# Editing a minibinder against a Chitinophagaceae MbtK/IucB-like acyltransferase

The starting design was an 81-residue minibinder, modelled with its second helix lying across a largely helical patch of the target, an acyltransferase MbtK/IucB-like conserved domain-containing protein from Chitinophagaceae. Every structure and binding outcome here came from computation, and none from experiment.

Target sequence: MEILCSIPGLTGLKDGLIASTGLNMKKEVVFAKHFQHPTCTLSLSPFSVSRDMHAIFSWAWKPGRAAKTLAASYQYAGNSDFARSFMVMLSNRFAICQVDICAADKDELYDAYPTSSGDYIIRLLMNTNKKTVRPLHLKALQTCVEYFFLFPEIRQIIAEPETDNKAYNEILLKAGFQFEEQVHNQYTLCNLFVCTRQSFISE

Starting binder sequence: MKKRYEFDPEELAKYVLTEEQAMEVLKKVIDYLAEAESLVESGISSDKLSFLDEDDDEEEIFNKIGKKAYELDKELIKEAQ

Modelled complex:
């Protein structure tokens, strides 16, 4: 636990995720995790439009659906009362994914089951560069969940991948997310996964 | 082979934007993309799509729209300086 106090951005953990990662923390590394197989360091920084938007454009661009994809990528980049967005970087240089974390009772698209204080939804947008980044997607998820579970107010983390996104469903299971049920949102069939500190599997 | 349109991060890195300036640029680029994609999907002719040729297939249409979005992004970033 004391090692966590030396990491930038961990001051004020008792004040909560939202207070600890506001706009004045943009561009700062707030968490880093070292892995041994292979040796690498993944870092987490609050998403900054001025730093990150062009990286997102370059690897997340989807013809015919670019407006929707980009809008979703930054929906929490501003000052939100209930959500934050982050970039996961390899060696603080290469973007691996963008992650959103949102209080579940404030998420307008989620209506699958009763939520309570302490339920948070995680959403990841993965860099699609398969040559260098895809093997790190599980490690990126593990880095994010480990960081979020440092905040006492986060009791459990919910993920809602589309059922046909096999790769994302697989890494959720490997990270200790547990399948609860299938749910429909307005548009598609999703799997509802829940992760607790007890079920979380990390390196 | 046809390539997807990509932003050149080094070209754009020489411009320094505040977070608010970057948000304004991003919103305008997204608004352009949303309108252009909606017009294509609906089949509606518009002066905003005058750069498209009648013979363009779907892939070329979206490649050209991406080029315009990139040009708009560059212009807005320069104006924000």
């Amino acid at each position: 636990m004391e090692i966590l106090c030396s990491i930038p951005g961990l001051t004020g953990l008792k004040d909560g995720l939202i207070a600890s990662t506001g706009l004045n923390m943009k561009k700062e590394v707030v968490f880093a995790k070292h892995f041994q197989h292979p040796t690498c360091t993944l870092s987490l920084s609050p998403f900054s439009v001025s730093r990150d938007m062009h990286a997102i454009f370059s690897w997340a661009w989807k013809p015919g659906r670019a407006a929707k994809t980009l809008a979703a990528s930054y929906q929490y980049a501003g000052n939100s009362d209930f959500a934050r967005s982050f970039m996961v970087m390899l060696s603080n240089r290469f973007a691996i994914c963008q992650v959103d974390i949102c209080a579940a009772d404030k998420d307008e698209l989620y209506d699958a089951y009763p939520t309570s204080s302490g339920d948070y939804i995680i959403r990841l947008l993965m860099n699609t560069n398969k040559k260098t980044v895809r093997p790190l997607h599980l490690k990126a998820l593990q880095t994010c969940v480990e960081y979020f579970f440092l905040f006492p107010e986060i009791r459990q983390i919910i993920a809602e991948p589309e059922t046909d996104n096999k790769a994302y469903n697989e890494i959720l299971l490997k990270a200790g997310f547990q399948f609860e049920e299938q749910v429909h949102n307005q548009y598609t069939l999703c799997n509802l996964f829940v992760c607790t500190r007890q079920s979380f599997i990390s390196e | 082979m046809k390539k997807r349109y990509e932003f050149d991060p080094e070209e754009l890195a020489k411009y320094v934007l505040t977070e608010e300036q970057a948000m304004e640029v991003l919103k305008k680029v997204i608004d352009y993309l949303a309108e252009a994609e909606s017009l294509v999907e609906s089949g509606i002719s518009s002066d905003k799509l005058s750069f498209l040729d009648e013979d363009d297939d779907e892939e070329e249409i979206f490649n050209k729209i991406g080029k315009k979005a990139y040009e708009l992004d560059k212009e807005l970033i320069k104006e924000a300086q």

Along binder helix 2, A22, M23, L26, V29, I30 and L33 met a mostly hydrophobic target surface that included V49, M53, F57, W61, A67, L70, A71 and Y74. Binder E19 and E37 made hydrogen bonds at either end of this stretch. To one side, binder F7 and L12 rested against target H54, which also formed a hydrogen bond with D73 of binder helix 3.

## Round 1: G66M

G66M, in binder helix 3, was predicted to weaken binding greatly. The glycine had only grazed target W61, and the methionine variant could not be placed reliably on the target. So faint an original contact did not explain the loss, and the starting design remained the running best.

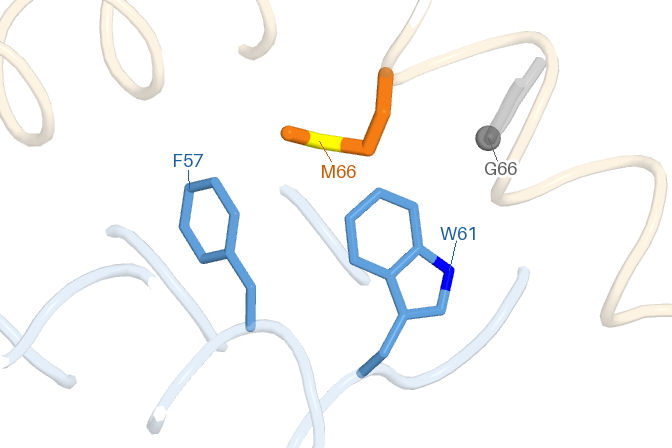
G66M laid onto the earlier design's pose, with the old residue in gray, the new side chain in orange and target F57 and W61 in blue. Here and below, any dashes link polar atoms that lie close in one sampled model; the description keeps to bonds found in a majority of the models.

## Round 2: A69R

A69R came out far behind in the prediction and was dropped. This helix 3 alanine had lightly brushed target W61, and arginine left no dependable binding arrangement. A long, charged side chain may have been hard to accommodate beside the target's aromatic surface.

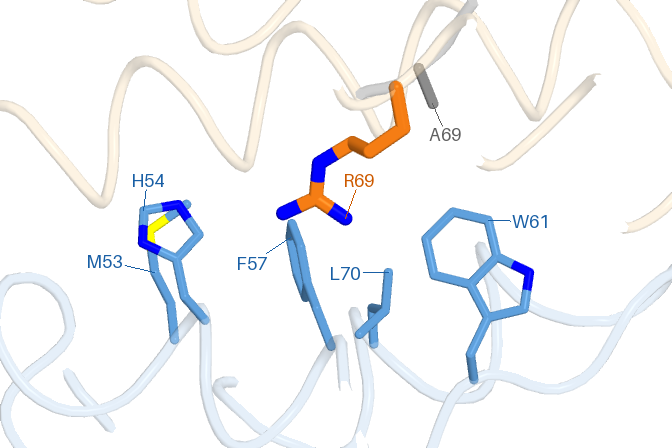
A69R overlaid on the earlier pose, with target M53, H54, F57, W61 and L70.

## Round 3: E19F

E19F was predicted to destabilize the complex severely and was discarded. The helix 2 glutamate had nestled against target S48 and V49, hydrogen bonding to the S48 and S50 side chains and the backbone of V49 and S50. Phenylalanine cannot make those bonds, which probably explains why the variant's position became uncertain.

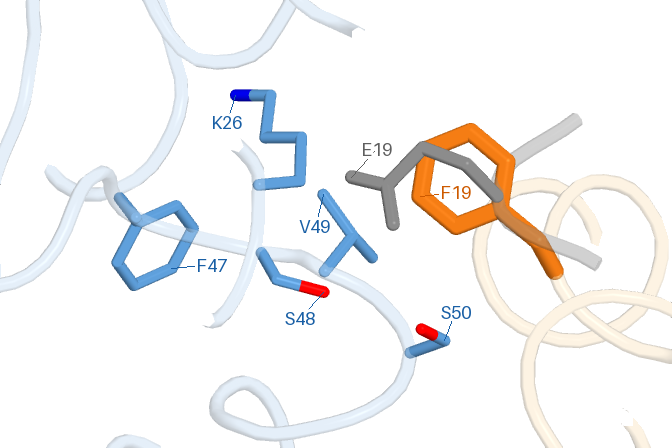
E19F laid onto the earlier pose, with target F47, S48, V49 and S50.

## Round 4: E37F

At the other end of helix 2, E37F also fell far behind in the prediction. The glutamate had lain against target G64, R65 and A66 and hydrogen bonded to the backbone of R65, A66 and A67. No convincing complex emerged with phenylalanine, suggesting that this exposed backbone needed a polar partner, and E37 stayed.

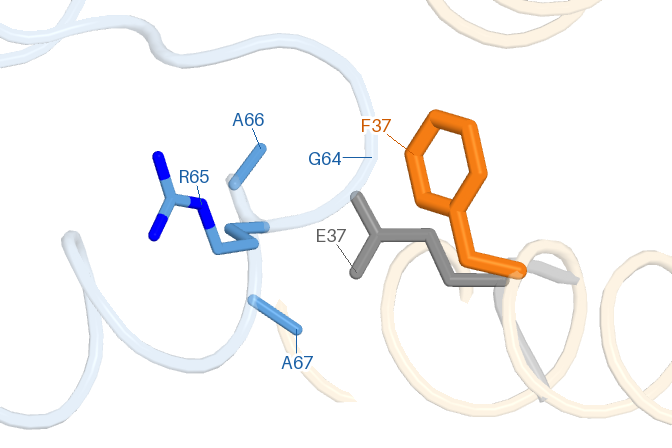
E37F superimposed on the earlier pose, with target G64, R65, A66 and A67.

## Round 5: L33W

L33W was predicted to weaken binding sharply and was set aside. The leucine, on helix 2, had fitted against target W61 and A67, whereas the tryptophan variant had no well-defined placement. Its broad indole ring was plausibly too large for that space.

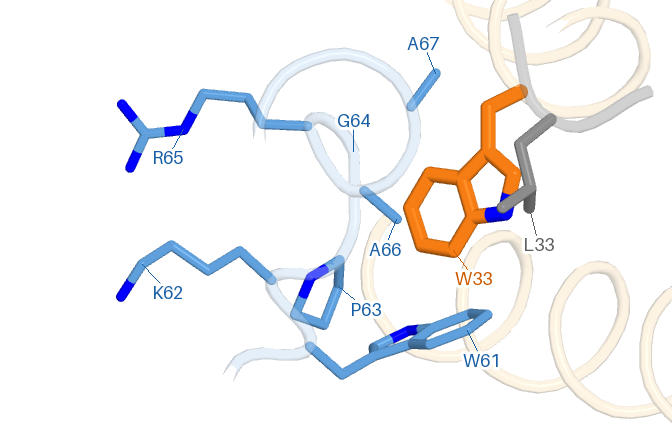
L33W laid onto the earlier pose, with target residues W61 through A67.

## Round 6: L33F

The smaller aromatic edit L33F was likewise predicted to destabilize the complex greatly. Leucine's contacts with target W61 and A67 again gave way to an uncertain arrangement. Hydrophobicity alone seemed insufficient at a site that apparently had little room for a rigid ring.

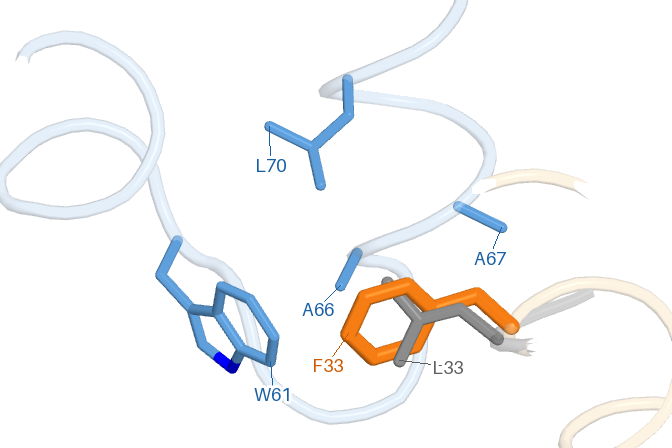
L33F overlaid on the earlier pose, with target W61, A66, A67 and L70.

## Round 7: L33V

L33V came out behind in the prediction, though less drastically than the aromatics. Valine kept the contacts with target W61 and A67 and added A66, while binder I65 reached target W61 and binder D73 reached target F57. These gains did not explain the decline. Leucine may simply have filled the space better than either the shorter or the bulkier residues, and it was retained.

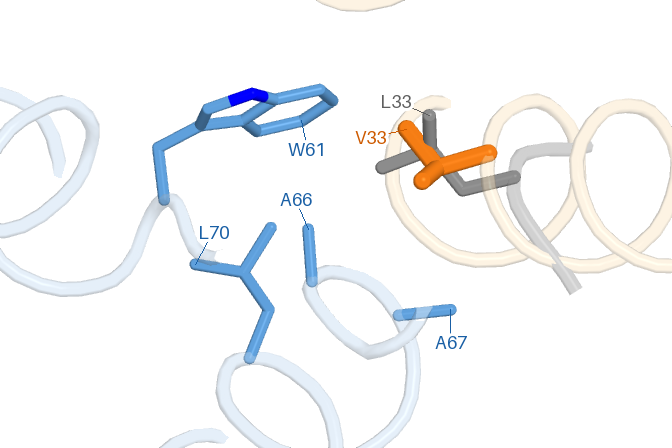
L33V with target W61, A66, A67 and L70.

## Round 8: F7L

F7L, in the binder's N-terminal loop, was predicted to weaken binding greatly and was not kept. Phenylalanine had leaned on target H54 and F57, and with leucine the binder could not be positioned with confidence. A flat ring may have suited those two aromatic neighbours better than a smaller, branched chain.

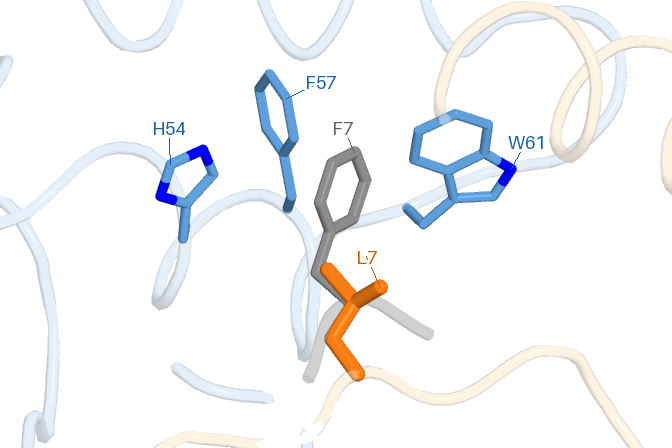
F7L laid onto the earlier pose, with target H54, F57 and W61.

## Round 9: A22Q

The prediction put A22Q far behind the running best. The helix 2 alanine had tucked against target V49 and S50, but glutamine yielded no trustworthy placement. The longer polar side chain probably crowded a spot where the two proteins approached closely.

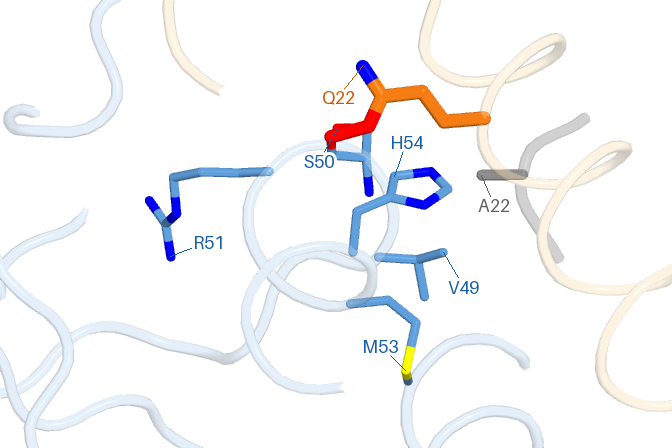
A22Q with target V49, S50, R51, M53 and H54.

## Round 10: L17H

L17H, in the loop before binder helix 2, was predicted to destabilize the complex severely. Leucine had only skimmed target S50, so the contacts did not explain why histidine left the binding mode unresolved. The leucine may have supported the binder's own fold. The starting design was still the running best.

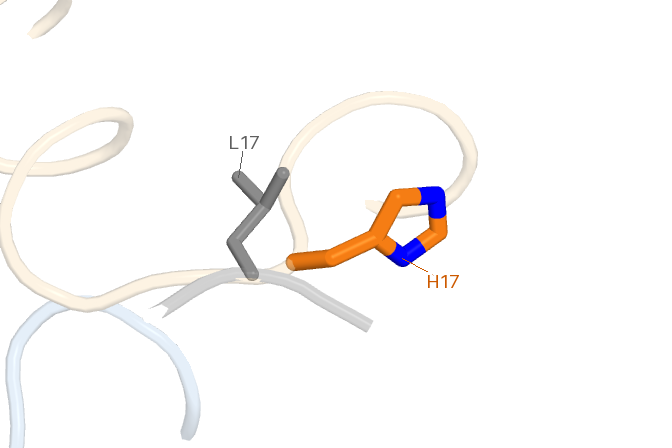
L17H, with no target residue near enough to be drawn.

## Round 11: D73M

D73M was predicted to strengthen binding greatly and became the running best. This helix 3 position gave up its hydrogen bond to target H54 and settled against target M53 and F57. Binder V25 also gained contact with target M53, and binder A69 and Y70 met target F57 as binder L26 lost touch with it.

A flexible, nonpolar side chain probably suited this hydrophobic patch better than a carboxylate, which is costly to bury. The surrounding changes suggested that helix 3 now took a larger share of the interface.

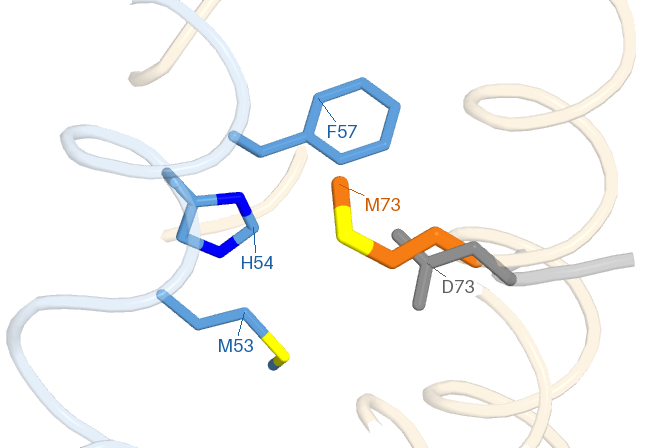
D73M with target M53, H54 and F57.

## Round 12: E19Q

Added to the D73M design, E19Q came out behind in the prediction and was dropped. Glutamine preserved the hydrogen bonds to the backbone of target V49 and S50, but lost those to the S48 and S50 side chains, along with the close packing against S48 and V49. Together with E19F, this suggested a preference for a carboxylate, whose oxygens both accept hydrogen bonds and whose charge suits the beginning of a target helix.

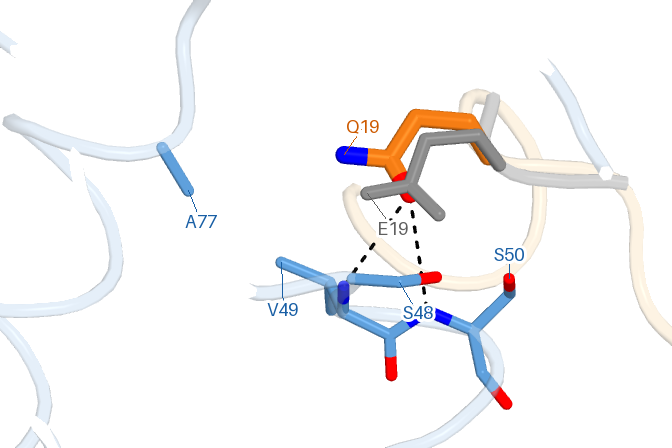
E19Q with target S48, V49, S50 and A77.

## Round 13: G66M

G66M, now made on the D73M design, was predicted to stabilize the complex, and G66M+D73M became the running best. Where glycine had scarcely reached target F57 and W61, methionine lay against both and against target A66. Binder R4 gained a hydrogen bond to the backbone of target S58, and binder F62 exchanged its contact with target G64 for one with K62.

The same edit had fallen far behind in round 1, and D73M was the only difference between the two backgrounds. Binder M73 may have seated helix 3 so that a side chain at position 66 could fit against the aromatic patch.

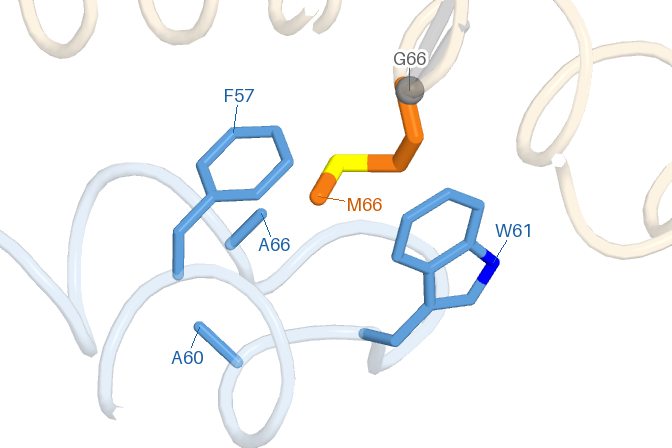
G66M with target F57, A60, W61 and A66.

## Round 14: I30M

I30M, in helix 2, was predicted to weaken binding sharply and was discarded. Methionine touched the same target residues as isoleucine, L70, A71 and Y74, but binder E37 lost its hydrogen bond to the backbone of target A67. The stiffer, branched isoleucine may have held the helix in better register, although the contacts only partly explained so large a drop.

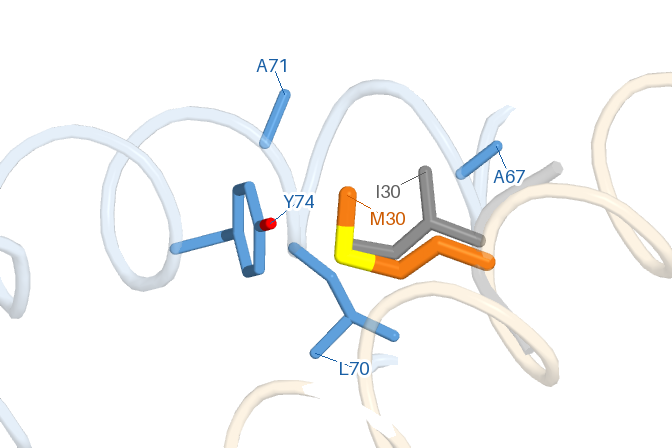
I30M with target A67, L70, A71 and Y74.

## Round 15: N63Y

N63Y came out about level in the prediction, leaving the running best unchanged. The helix 3 asparagine had hydrogen bonded to target W61, and tyrosine rested against that residue instead. One kind of interaction apparently compensated for the other.

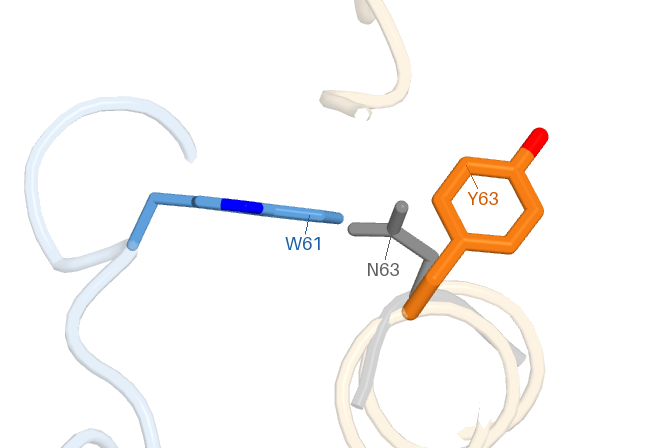
N63Y with target W61.

## Round 16: A69G

A69G left predicted binding essentially unchanged and was not carried forward. Removing the methyl group reduced the contact with target F57 to a graze, and binder R4 lost its hydrogen bond to the backbone of target S58. Neither interaction seemed essential. Together with A69R, tried on the starting design, this suggested that position 69 mainly needed to stay small.

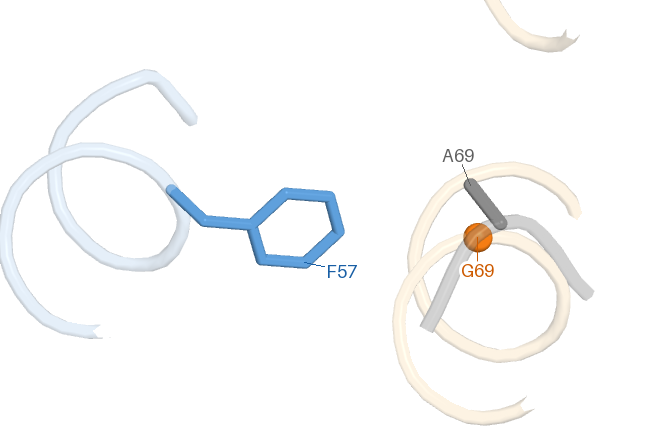
A69G with target F57.

## The resulting design: G66M+D73M

The overall best design was G66M+D73M, which came out far ahead of the start in the prediction and had a confidently modelled interface.

Final binder sequence: MKKRYEFDPEELAKYVLTEEQAMEVLKKVIDYLAEAESLVESGISSDKLSFLDEDDDEEEIFNKIMKKAYELMKELIKEAQ

Helix 2 kept its hydrophobic face and flanking glutamates, while helix 3 lay along target M53, F57 and W61. In the binder's N-terminal loop, R4 and Y5 touched target W61, and F7 no longer appeared among the contacts.

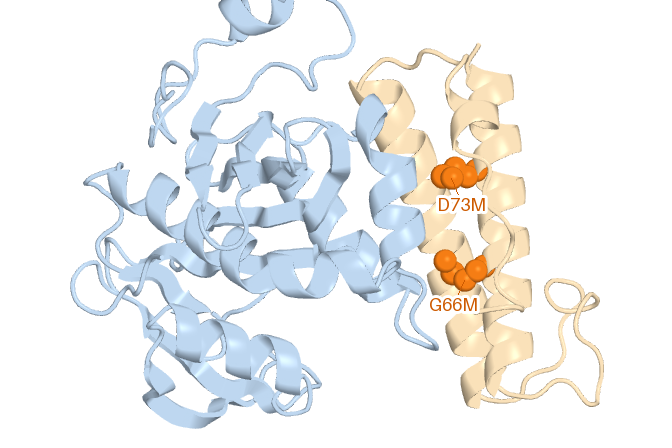
The whole final complex, with the target in pale blue, the binder in pale orange and the side chains changed by G66M+D73M as orange spheres.

## What this target wants from a binder

The predictions favored a hydrophobic helical face with a glutamate at each end: binder E19 at target S48, V49 and S50, and binder E37 at the backbone of target A66 and A67. Between them, shape mattered. The preferred binder residues were a small alanine at 22, a branched isoleucine at 30 against target L70, A71 and Y74, and leucine at 33 beside target A67.

On helix 3, the predictions favored methionine at 73 against target M53 and F57 and, only with that in place, methionine at 66 against target F57 and W61. Binder position 69 accepted alanine or glycine, and position 63 accepted asparagine or tyrosine.

They disfavored replacing either glutamate, putting aromatics or valine at 33, methionine at 30, and long polar side chains at 22 or 69. At least in the starting design, they also favored leaving the binder's loop residues F7 and L17 intact.